Student: The target is an antibiotic biosynthesis monooxygenase family protein from Marinobacterium, with this sequence: MYARHLTFRSTPDNRPEIEAFAGEVYAFFQTLDGFVSVVFGVSEDETEYGSFSLWDTREAAENAGRRAGEEIATRHKRVMMTKAEVKYFEAFSPAQLNRRD

The starting antibody Fv is: VH: QVQLQESGPGLVKPSETLSLTCSISGVSIDNFELSWIRQSPGKGLEWIGYINFNGYTEYNPSLKSRLTISVDTSKNQFSLKITSVTAADTAVYYCASLGFINRKLRNYWGQGTPVTVSS VL: EIVLTQSPATLSVSPGGRASLSCRASQSISTALSWYQQKPGQAPRLVIYGGSKLITDISPRFSGSRSGTDFNLTISRMQSGDFAVYFCQQSFSDHRTFGQGTKLEIK

Structure prediction before any mutation:
């Protein structure tokens, strides 16, 4: 599994639209093969926004990012005050998380 | 040191086009929101419009049909055009930027340039 | 269009005193309200964004607050450089608007 971490900057003024944008991204991710989960977040001063999503494969994560950028983010250019920064991580779980009794 | 400076004719004839340029020094205009604002005794501060680094624009609805804001990244400049001007367009015109330097929100304004619309 | 109504039009305060300036929005704008300071002969300067967030290098004597559609700018321990005209500005809608201003003058 692979994680995709995306961040960009904005202001508190834009938070309501960014939350709506996140909702659109979540709904879209749910339609894609290989989607596992996503968490959306904001910094305490509300100037950094982002997501951490989990996918079955790196290719699924990359495809999701490309399509969300083309199909959703283009309708929310107003709120993105910097280019998005994207990083990919190979996901791993400590043995304690994977245990079932 | 970041500086913004407006330039353009201070006198424009009625029905002609007001054209201003804002030059930015000390930073690249990439990753900034770039705005035009004007101020007059009768109307106070009036937001004209802005353009983001990614090409998104917002214009004051009362000016939209006469208004163009554009960016020339190679010259580190952005511009304002207002067509078919009248005396109501007489004001001090400011350019401004809003964006992040070292993850801190920064706002910079030019000194303002007076523009008079008169015969 | 979102209208911002500032009150009072003029506020007189003694040096060292406390000022409170009001800005009321004609509809809900969440926290999308900024405060600008303009001294004579100068461009406006951003002081508060997001309703209550201080811009870098602005004194913590400035504070912003919100109750519904009512926003306040408070300045404690007034100094000579604080006497200016103050404008509120909303950025909630696609079309940004300014209030008409409050002149803060020495009593």
């Amino acid at each position: 599994m692979y994680a995709r971490h995306l961040t960009f900057r904005s202001t508190p003024d834009n938070r309501p639209e960014i939350e709506a944008f996140a909702g659109e991204v979540y709904a879209f991710f749910q339609t894609l093969d290989g989607f596992v989960s996503v968490v959306f977040g904001v910094s305490e001063d509300e100037t950094e926004y982002g997501s951490f999503s989990l996918w079955d494969t790196r290719e699924a994560a990359e495809n999701a990012g490309r399509r969300a950028g083309e199909e959703i983010a283009t309708r929310h250019k107003r709120v993105m005050m910097t280019k998005a920064e994207v990083k990919y991580f190979e996901a791993f779980s400590p043995a304690q998380l994977n245990r079932r009794d | 040191q970041v500086q913004l400076q407006e330039s353009g004719p201070g006198l424009v004839k009625p029905s002609e086009t007001l054209s201003l340029t804002c030059s930015i020094s000390g930073v690249s205009i990439d990753n900034f929101e770039l705005s035009w604002i004007r101020q007059s005794p009768g109307k106070g501060l009036e937001w004209i419009g802005y353009i983001n680094f990614n090409g998104y624009t917002e214009y004051n609805p009362s000016l939209k049909s006469r208004l163009t804001i554009s960016v020339d990244t190679s010259k580190n400049q952005f511009s304002l055009k207002i067509t078919s001007v009248t005396a109501a367009d007489t004001a001090v015109y400011y350019c401004a930027s809003l964006g992040f330097i070292n993850r801190k929100l920064r706002n910079y304004w030019g000194q303002g340039t007076p523009v008079t619309v008169s015969s | 269009e979102i209208v911002l109504t500032q009150s009072p039009a003029t506020l007189s305060v003694s040096p060292g005193g406390r000022a409170s300036l009001s800005c009321r929005a004609s509809q809900s704008i969440s926290t999308a309200l900024s405060w600008y300071q303009q001294k004579p002969g100068q461009a406006p300067r951003l002081v508060i964004y997001g309703g209550s967030k201080l811009i870098t290098d602005i004194s913590p004597r400035f504070s912003g607050s919100r109750s519904g559609t009512d926003f306040n700018l408070t300045i404690s321990r007034m100094q000579s450089g604080d006497f200016a005209v103050y404008f509120c500005q909303q950025s909630f809608s696609d079309h940004r608007t300014f209030g008409q201003g409050t002149k803060l003058e020495i009593k």

Tutor: Every structure and effect we discuss is a model's prediction, not a measurement.

Student: Numbering each chain sequentially, what happens with heavy Tyr56→Lys and light Phe92→Ile?

Tutor: Predicted affinity is far lower. In the starting design, heavy Tyr56 rests against target Lys77 and Arg78, and light Phe92 hydrogen-bonds to Arg78 through its backbone. The variant has no reliable binding pose. A lysine beside two positive residues may be repelled, though either swap could be responsible.

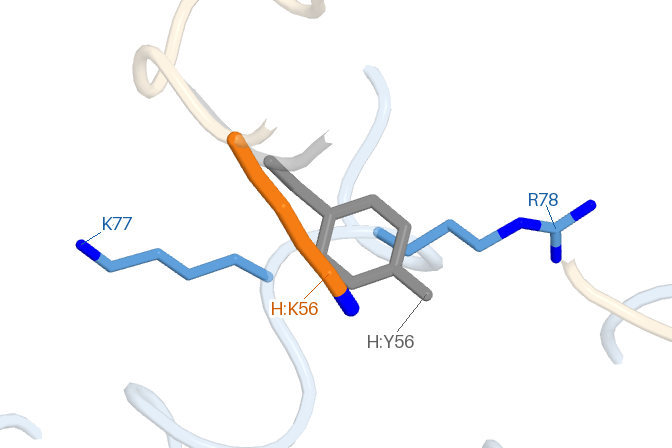
Heavy Tyr56→Lys beside target Lys77 and Arg78, with the old side chain gray, the new one orange and the target's residues blue. Only one of the repeated predictions is pictured each time, with dashes for its possible hydrogen bonds; some don't hold up in repeat predictions, and the text doesn't count them.

Student: What about heavy Phe53→Glu with light Asp94→Tyr?

Tutor: That pair is predicted to be severely damaging. Heavy Phe53 lies against target Met81, Thr82 and Lys83, while light Asp94 forms a salt bridge with target Arg78. The swaps remove a hydrophobic surface and a charge pair together, and the model cannot place the variant with confidence.

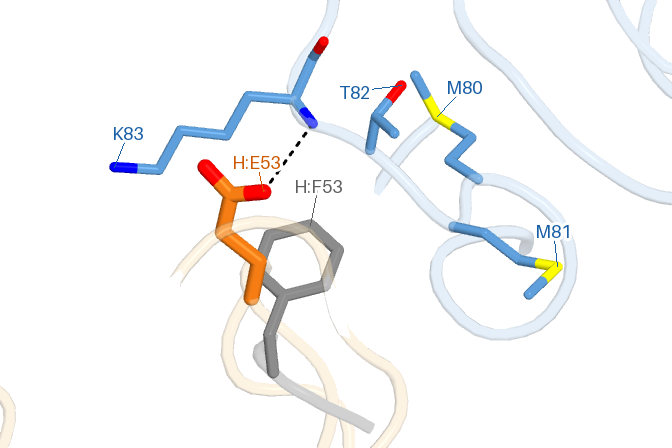
Heavy Phe53→Glu near target Met81, Thr82 and Lys83.

Student: And light Lys53→Tyr with light Ser93→Asp?

Tutor: This is computed to be favorable, and it becomes the baseline. Light Tyr53 keeps the lysine's contacts with target Pro12 and Asp45, and trades the salt bridge to Glu46 for packing and a hydrogen bond. Light 93 only grazes target Arg78 either way, and light Asp94 loses its salt bridge there. The ring's broader surface may compensate for the lost charge pairs.

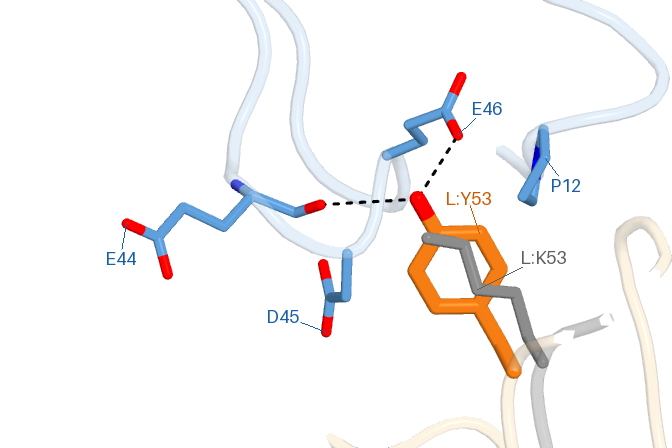
Light Lys53→Tyr among target Pro12, Asp45 and Glu46.

Student: How do heavy Asn54→Tyr and light Asp94→Asn fare?

Tutor: Predicted affinity is lower, so the baseline stays. Heavy Asn54 hydrogen-bonds to the backbone of target Lys77 and Met80, whereas tyrosine merely leans on Lys77. Heavy Asn52 also loses its bond to target Arg78, and heavy Tyr56 its contact with Lys77. Light 94 remains peripheral, and light Gly50 gains a backbone bond to target Asp13. I suspect the small amide fits where a ring cannot make the same bonds.

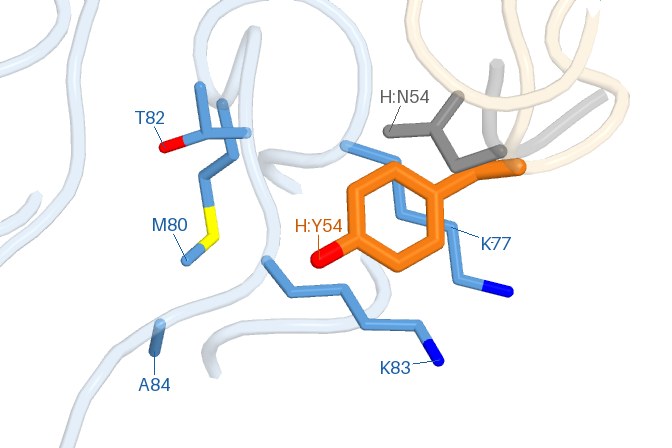
Heavy Asn54→Tyr near target Lys77 and Met80.

Student: Suppose we take heavy Phe53→Leu and heavy Arg103→Lys.

Tutor: The combination is predicted to be advantageous and is carried forward. Heavy Leu53 gives up target Lys83 but still covers Met81 and Thr82, and heavy Phe100 now reaches Thr82 too. Heavy Lys103 keeps the arginine's packing and backbone bond with target Arg9, along with the uneasy closeness of like charges. The smaller leucine perhaps lets its neighbors settle closer.

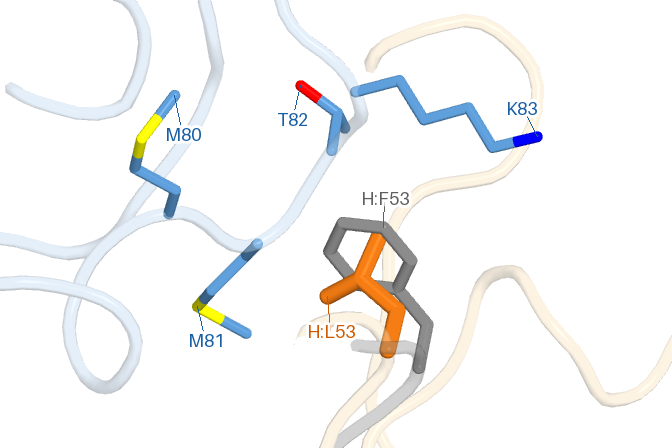
Heavy Phe53→Leu beside target Met81, Thr82 and Lys83.

Student: What do heavy Asn52→Thr and heavy Tyr56→Ser do?

Tutor: They are computed to be strongly unfavorable. In the baseline, heavy Asn52 bonds to the backbone of target Lys77, and heavy Tyr56 covers Lys77 and Arg78. No dependable pose remains. Threonine may not reach that backbone, and serine offers little surface to those long side chains.

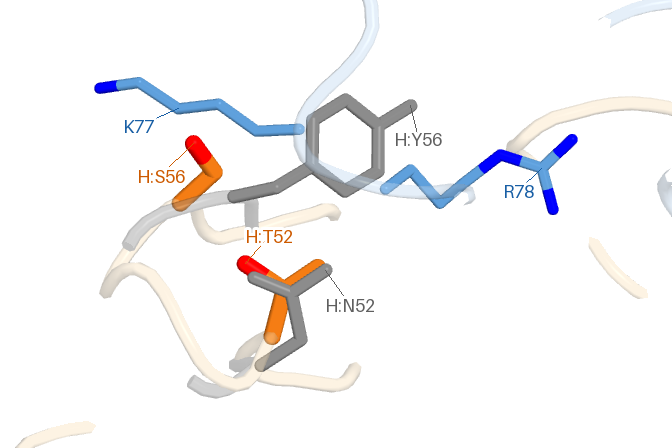
Heavy Asn52→Thr and heavy Tyr56→Ser near target Lys77 and Arg78.

Student: And heavy Leu53→Phe together with light Tyr53→Arg?

Tutor: Predicted affinity comes out lower, and neither is kept. Heavy Phe53 regains target Lys83. Light Arg53 lets go of target Pro12, but packs against Asp45 and Glu46, bonds to the Glu44 backbone and replaces the hydrogen bond to Glu46 with a salt bridge. These contacts look reasonable and don't explain the decline.

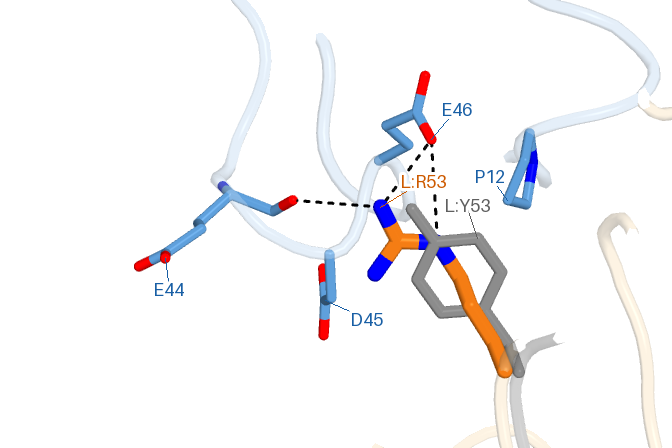
Light Tyr53→Arg near target Pro12, Glu44, Asp45 and Glu46.

Student: What comes of light Ser91→Lys with light Phe92→Glu?

Tutor: They are predicted to be tolerated, with no real change, so the baseline stands. Light Ser91's hydrogen bond to target Asp13 gives way to lysine packing. Light 92 goes from brushing target Arg78 to no lasting contact, and light Arg96 ends up near Arg78's like charge. Small gains and losses may cancel.

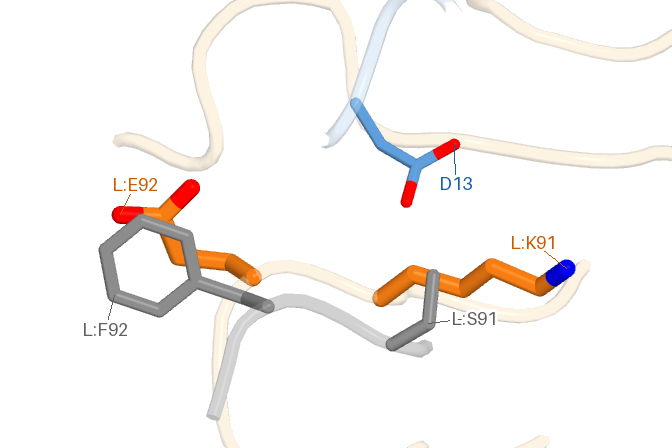
Light Ser91→Lys and light Phe92→Glu, shown with target Asp13.

Student: How about heavy Leu53→Asp and heavy Leu98→Tyr?

Tutor: That variant is computed to be unfavorable. Heavy Asp53 leaves target Met81 and Thr82 for Lys83, while heavy Tyr98 touches Met81 as leucine does. Heavy Phe100 loses Thr82, and heavy Asn54 and Lys103 lose their bonds to target Lys77 and Arg9, respectively. A carboxylate is probably a poor cover for methionine, although the larger tyrosine could also disturb the fit.

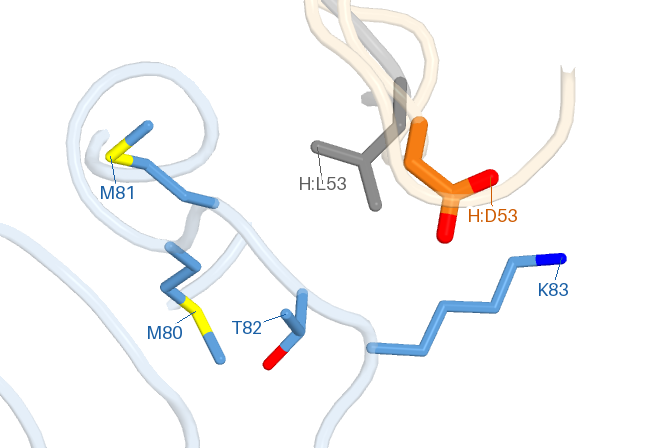
Heavy Leu53→Asp near target Met81, Thr82 and Lys83.

Student: What is the effect of heavy Asn31→Asp with heavy Phe100→Trp?

Tutor: Predicted affinity is much lower, and the model finds no convincing pose. Heavy Asn31 only skims target Met81 and Lys83, but heavy Phe100 nestles among target Arg9, Ser10, Thr47, Met81 and Thr82. Tryptophan may be too bulky for that space, making it the likelier culprit.

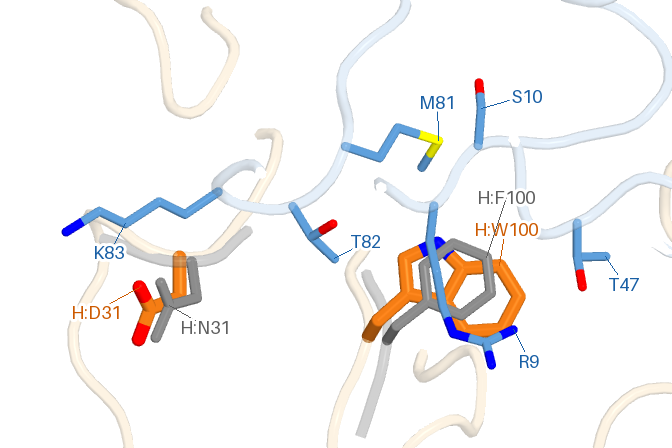
Heavy Phe100→Trp and heavy Asn31→Asp, with target Arg9, Ser10, Thr47, Met81, Thr82 and Lys83.

Student: And heavy Asn102→Gly with light Thr31→Val?

Tutor: Predicted affinity is higher, making this the new baseline. Heavy Asn102 has no stable contact, but glycine bonds through its backbone to target Arg9. Heavy Lys103 gives up that bond and its like-charge encounter, so glycine's flexibility may allow a more comfortable loop shape. Light Val31 packs against target Asp13, which threonine only grazes. Light Tyr49 also takes over target Thr11 from heavy Leu105, and heavy Glu58 gains a salt bridge with target Arg78. Both swaps could contribute.

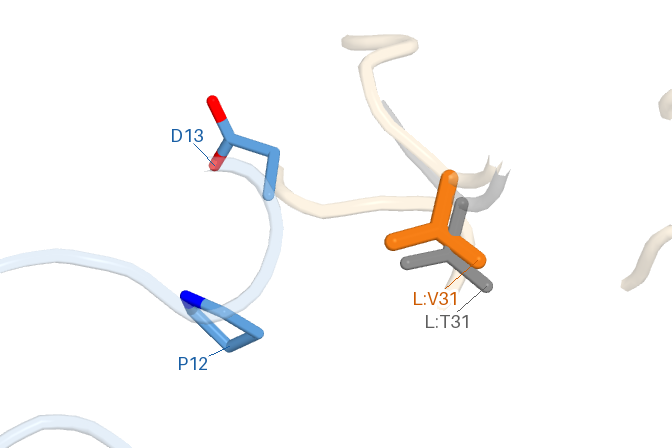
Light Thr31→Val beside target Pro12 and Asp13.

Student: What about heavy Leu53→Phe with light Asp93→Ser?

Tutor: This is predicted to be damaging, and we keep the baseline. Heavy Phe53 again adds target Lys83 to Met81 and Thr82, while light 93 stays at the fringe of target Arg78. Both returns to phenylalanine fare worse, which suggests leucine fits better despite touching less, though each comes with a second swap.

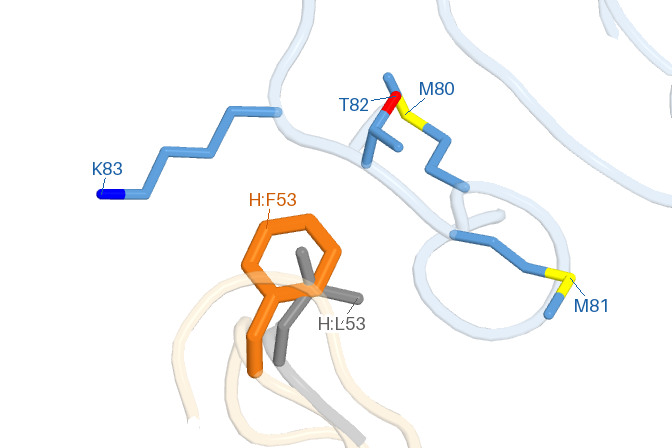
Heavy Leu53→Phe beside target Met81, Thr82 and Lys83.

Student: How do heavy Tyr50→Asp and heavy Phe100→Leu turn out?

Tutor: They are computed to be highly unfavorable, leaving no trustworthy pose. Heavy Tyr50 has only glancing contact with target Arg78, whereas heavy Phe100 spans the space from target Arg9 to Thr82. Leucine may underfill what tryptophan seems to overfill, but losing the ring at heavy 50 could also unsettle the antibody's loops.

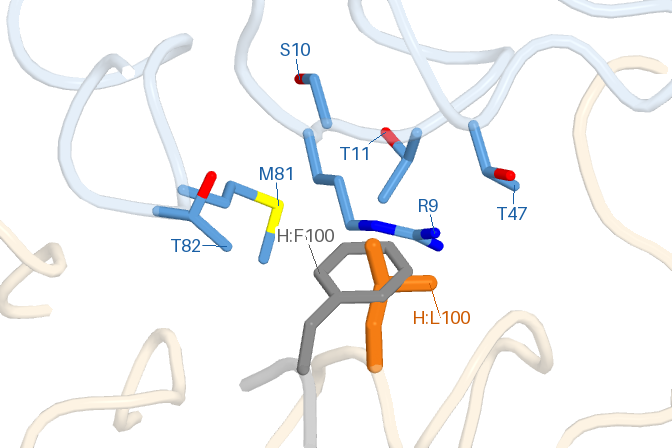
Heavy Phe100→Leu among target Arg9, Ser10, Thr47, Met81 and Thr82.

Student: What if light Tyr53→Arg is paired with light Phe92→Glu?

Tutor: That is predicted to be advantageous, and both swaps enter the baseline. Like the tyrosine, light Arg53 touches target Pro12, but it adds packing and a hydrogen bond to the Asp45 backbone, and forms a salt bridge with Glu46. Light 92 stays marginal to target Arg78. Light Val31 gains Pro12, while heavy Glu58 loses its salt bridge. Arginine plausibly suits this acidic loop; its earlier setback may reflect the accompanying heavy Phe53 or the lost Pro12 contact.

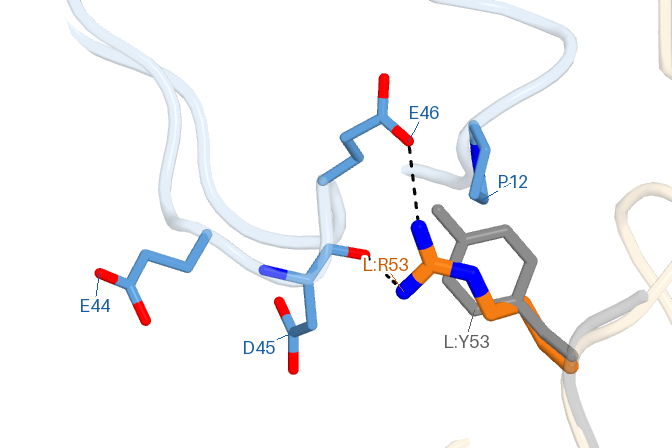
Light Tyr53→Arg among target Pro12, Asp45 and Glu46.

Student: And light Ile55→Met with light Asp93→Ser?

Tutor: Predicted affinity is essentially unchanged, and the swaps are not kept. Neither residue at light 55 holds a contact with the target, and light 93 still just brushes target Arg78. Light Val31 slips off target Pro12 at no evident cost.

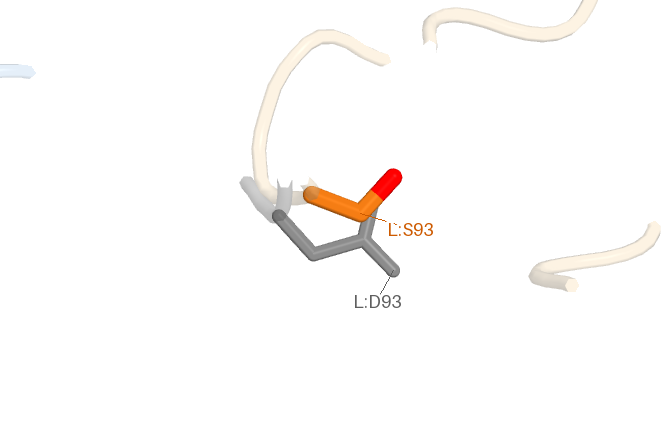
Light Asp93→Ser, with no target residue near enough to draw.

Student: What does heavy Asn107→Asp do alongside light Asp93→Ser?

Tutor: The pair is predicted to be tolerated, without a gain, so the baseline remains. Heavy 107 has no steady contact either way, and light 93 stays peripheral. Heavy Glu58 recovers its salt bridge with target Arg78, apparently to little effect. Since serine at light 93 appears in two neutral variants, heavy Phe53 looks more responsible for their earlier joint decline.

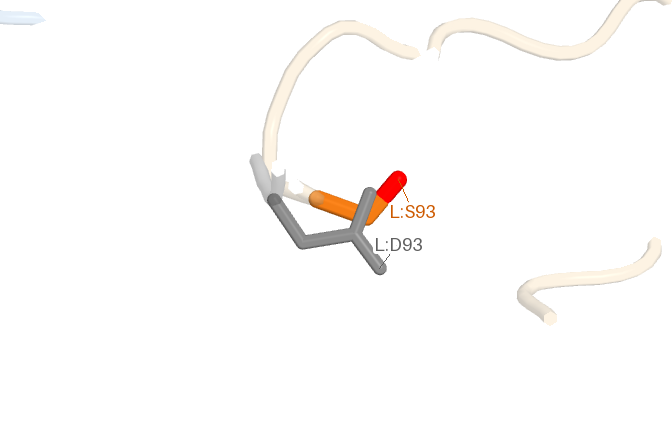
Light Asp93→Ser, with no target residue within drawing range.

Student: How about heavy Gly102→Trp and light Tyr49→Thr?

Tutor: Predicted affinity is sharply lower. Heavy Trp102 loses glycine's backbone bond to target Arg9, and heavy Lys103 resumes it, bringing the like charges together again. Light Thr49 keeps target Pro12 but cedes Thr11 to heavy Leu105, and light Val31 loses both Pro12 and Asp13. Adding bulk to the loop while shrinking the framework residue seems to loosen this whole side.

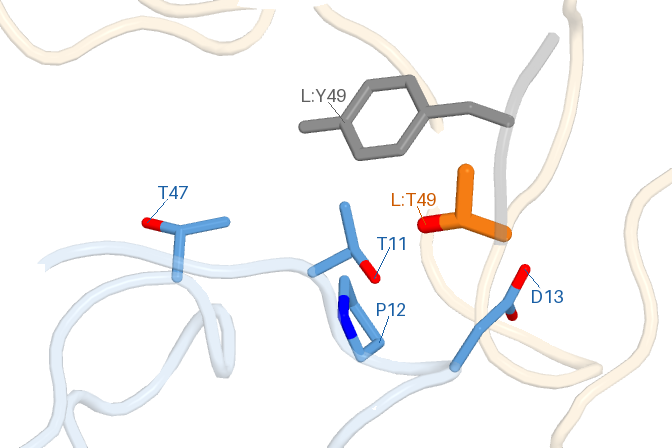
Light Tyr49→Thr near target Thr11, Pro12 and Asp13.

Student: And heavy Leu105→Phe with light Tyr49→Arg?

Tutor: That variant is computed to be very unfavorable and cannot be placed reliably. In the baseline, heavy Leu105 lightly touches target Thr11 and Met81, and light Tyr49 lies against Thr11 and Pro12. Arginine may be a poor substitute for a ring against proline, or phenylalanine may crowd the interface.

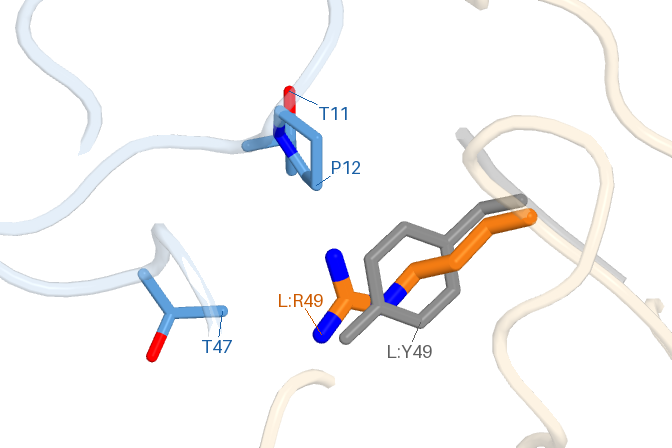
Light Tyr49→Arg, laid onto the baseline's pose, near target Thr11, Pro12 and Thr47.

Student: Which design is best overall?

Tutor: The baseline that takes in light Arg53 and Glu92. It also carries heavy Leu53, Gly102 and Lys103, and light Val31 and Asp93. Its modelled interface is confident, and its predicted affinity is far higher than the starting design's. Its sequence is: VH: QVQLQESGPGLVKPSETLSLTCSISGVSIDNFELSWIRQSPGKGLEWIGYINLNGYTEYNPSLKSRLTISVDTSKNQFSLKITSVTAADTAVYYCASLGFIGKKLRNYWGQGTPVTVSS VL: EIVLTQSPATLSVSPGGRASLSCRASQSISVALSWYQQKPGQAPRLVIYGGSRLITDISPRFSGSRSGTDFNLTISRMQSGDFAVYFCQQSEDDHRTFGQGTKLEIK

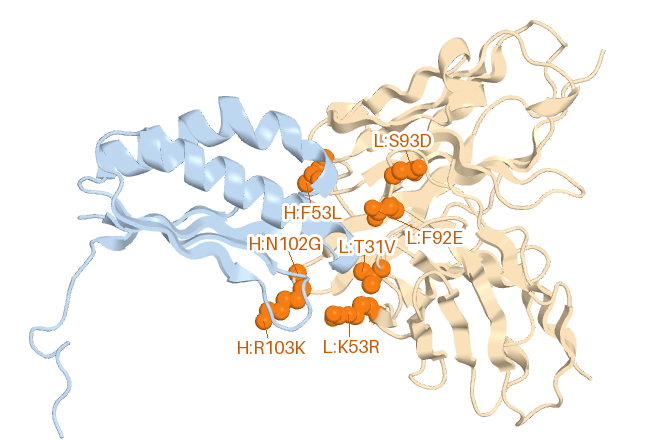
The final complex, with the target pale blue, the binder pale orange and side chains that differ from the start as orange spheres.

Student: So what does this target want from a binder?

Tutor: Every variant pairs two swaps, so individual preferences are inferences. Around target Met81 and Thr82, the predictions favor well-sized hydrophobic side chains: leucine at heavy 53 and 98, and phenylalanine at heavy 100. Along target Lys77 to Met80, they favor asparagines at heavy 52 and 54 to bond with the backbone, and tyrosine at heavy 56 for packing. Beside target Arg9, they favor a flexible glycine at heavy 102.

On the light chain, they favor tyrosine at 49 and valine at 31 against target Thr11 to Asp13. At light 53, arginine is preferred when it both touches target Pro12 and pairs with Glu46. Light 55 and 93 and heavy 107 seem permissive, and salt bridges to target Arg78 appear dispensable.

The predictions argue against acids or phenylalanine at heavy 53, bulk at heavy 54 or 102, resizing heavy Phe100, and giving up the rings of heavy Tyr56 or light Tyr49.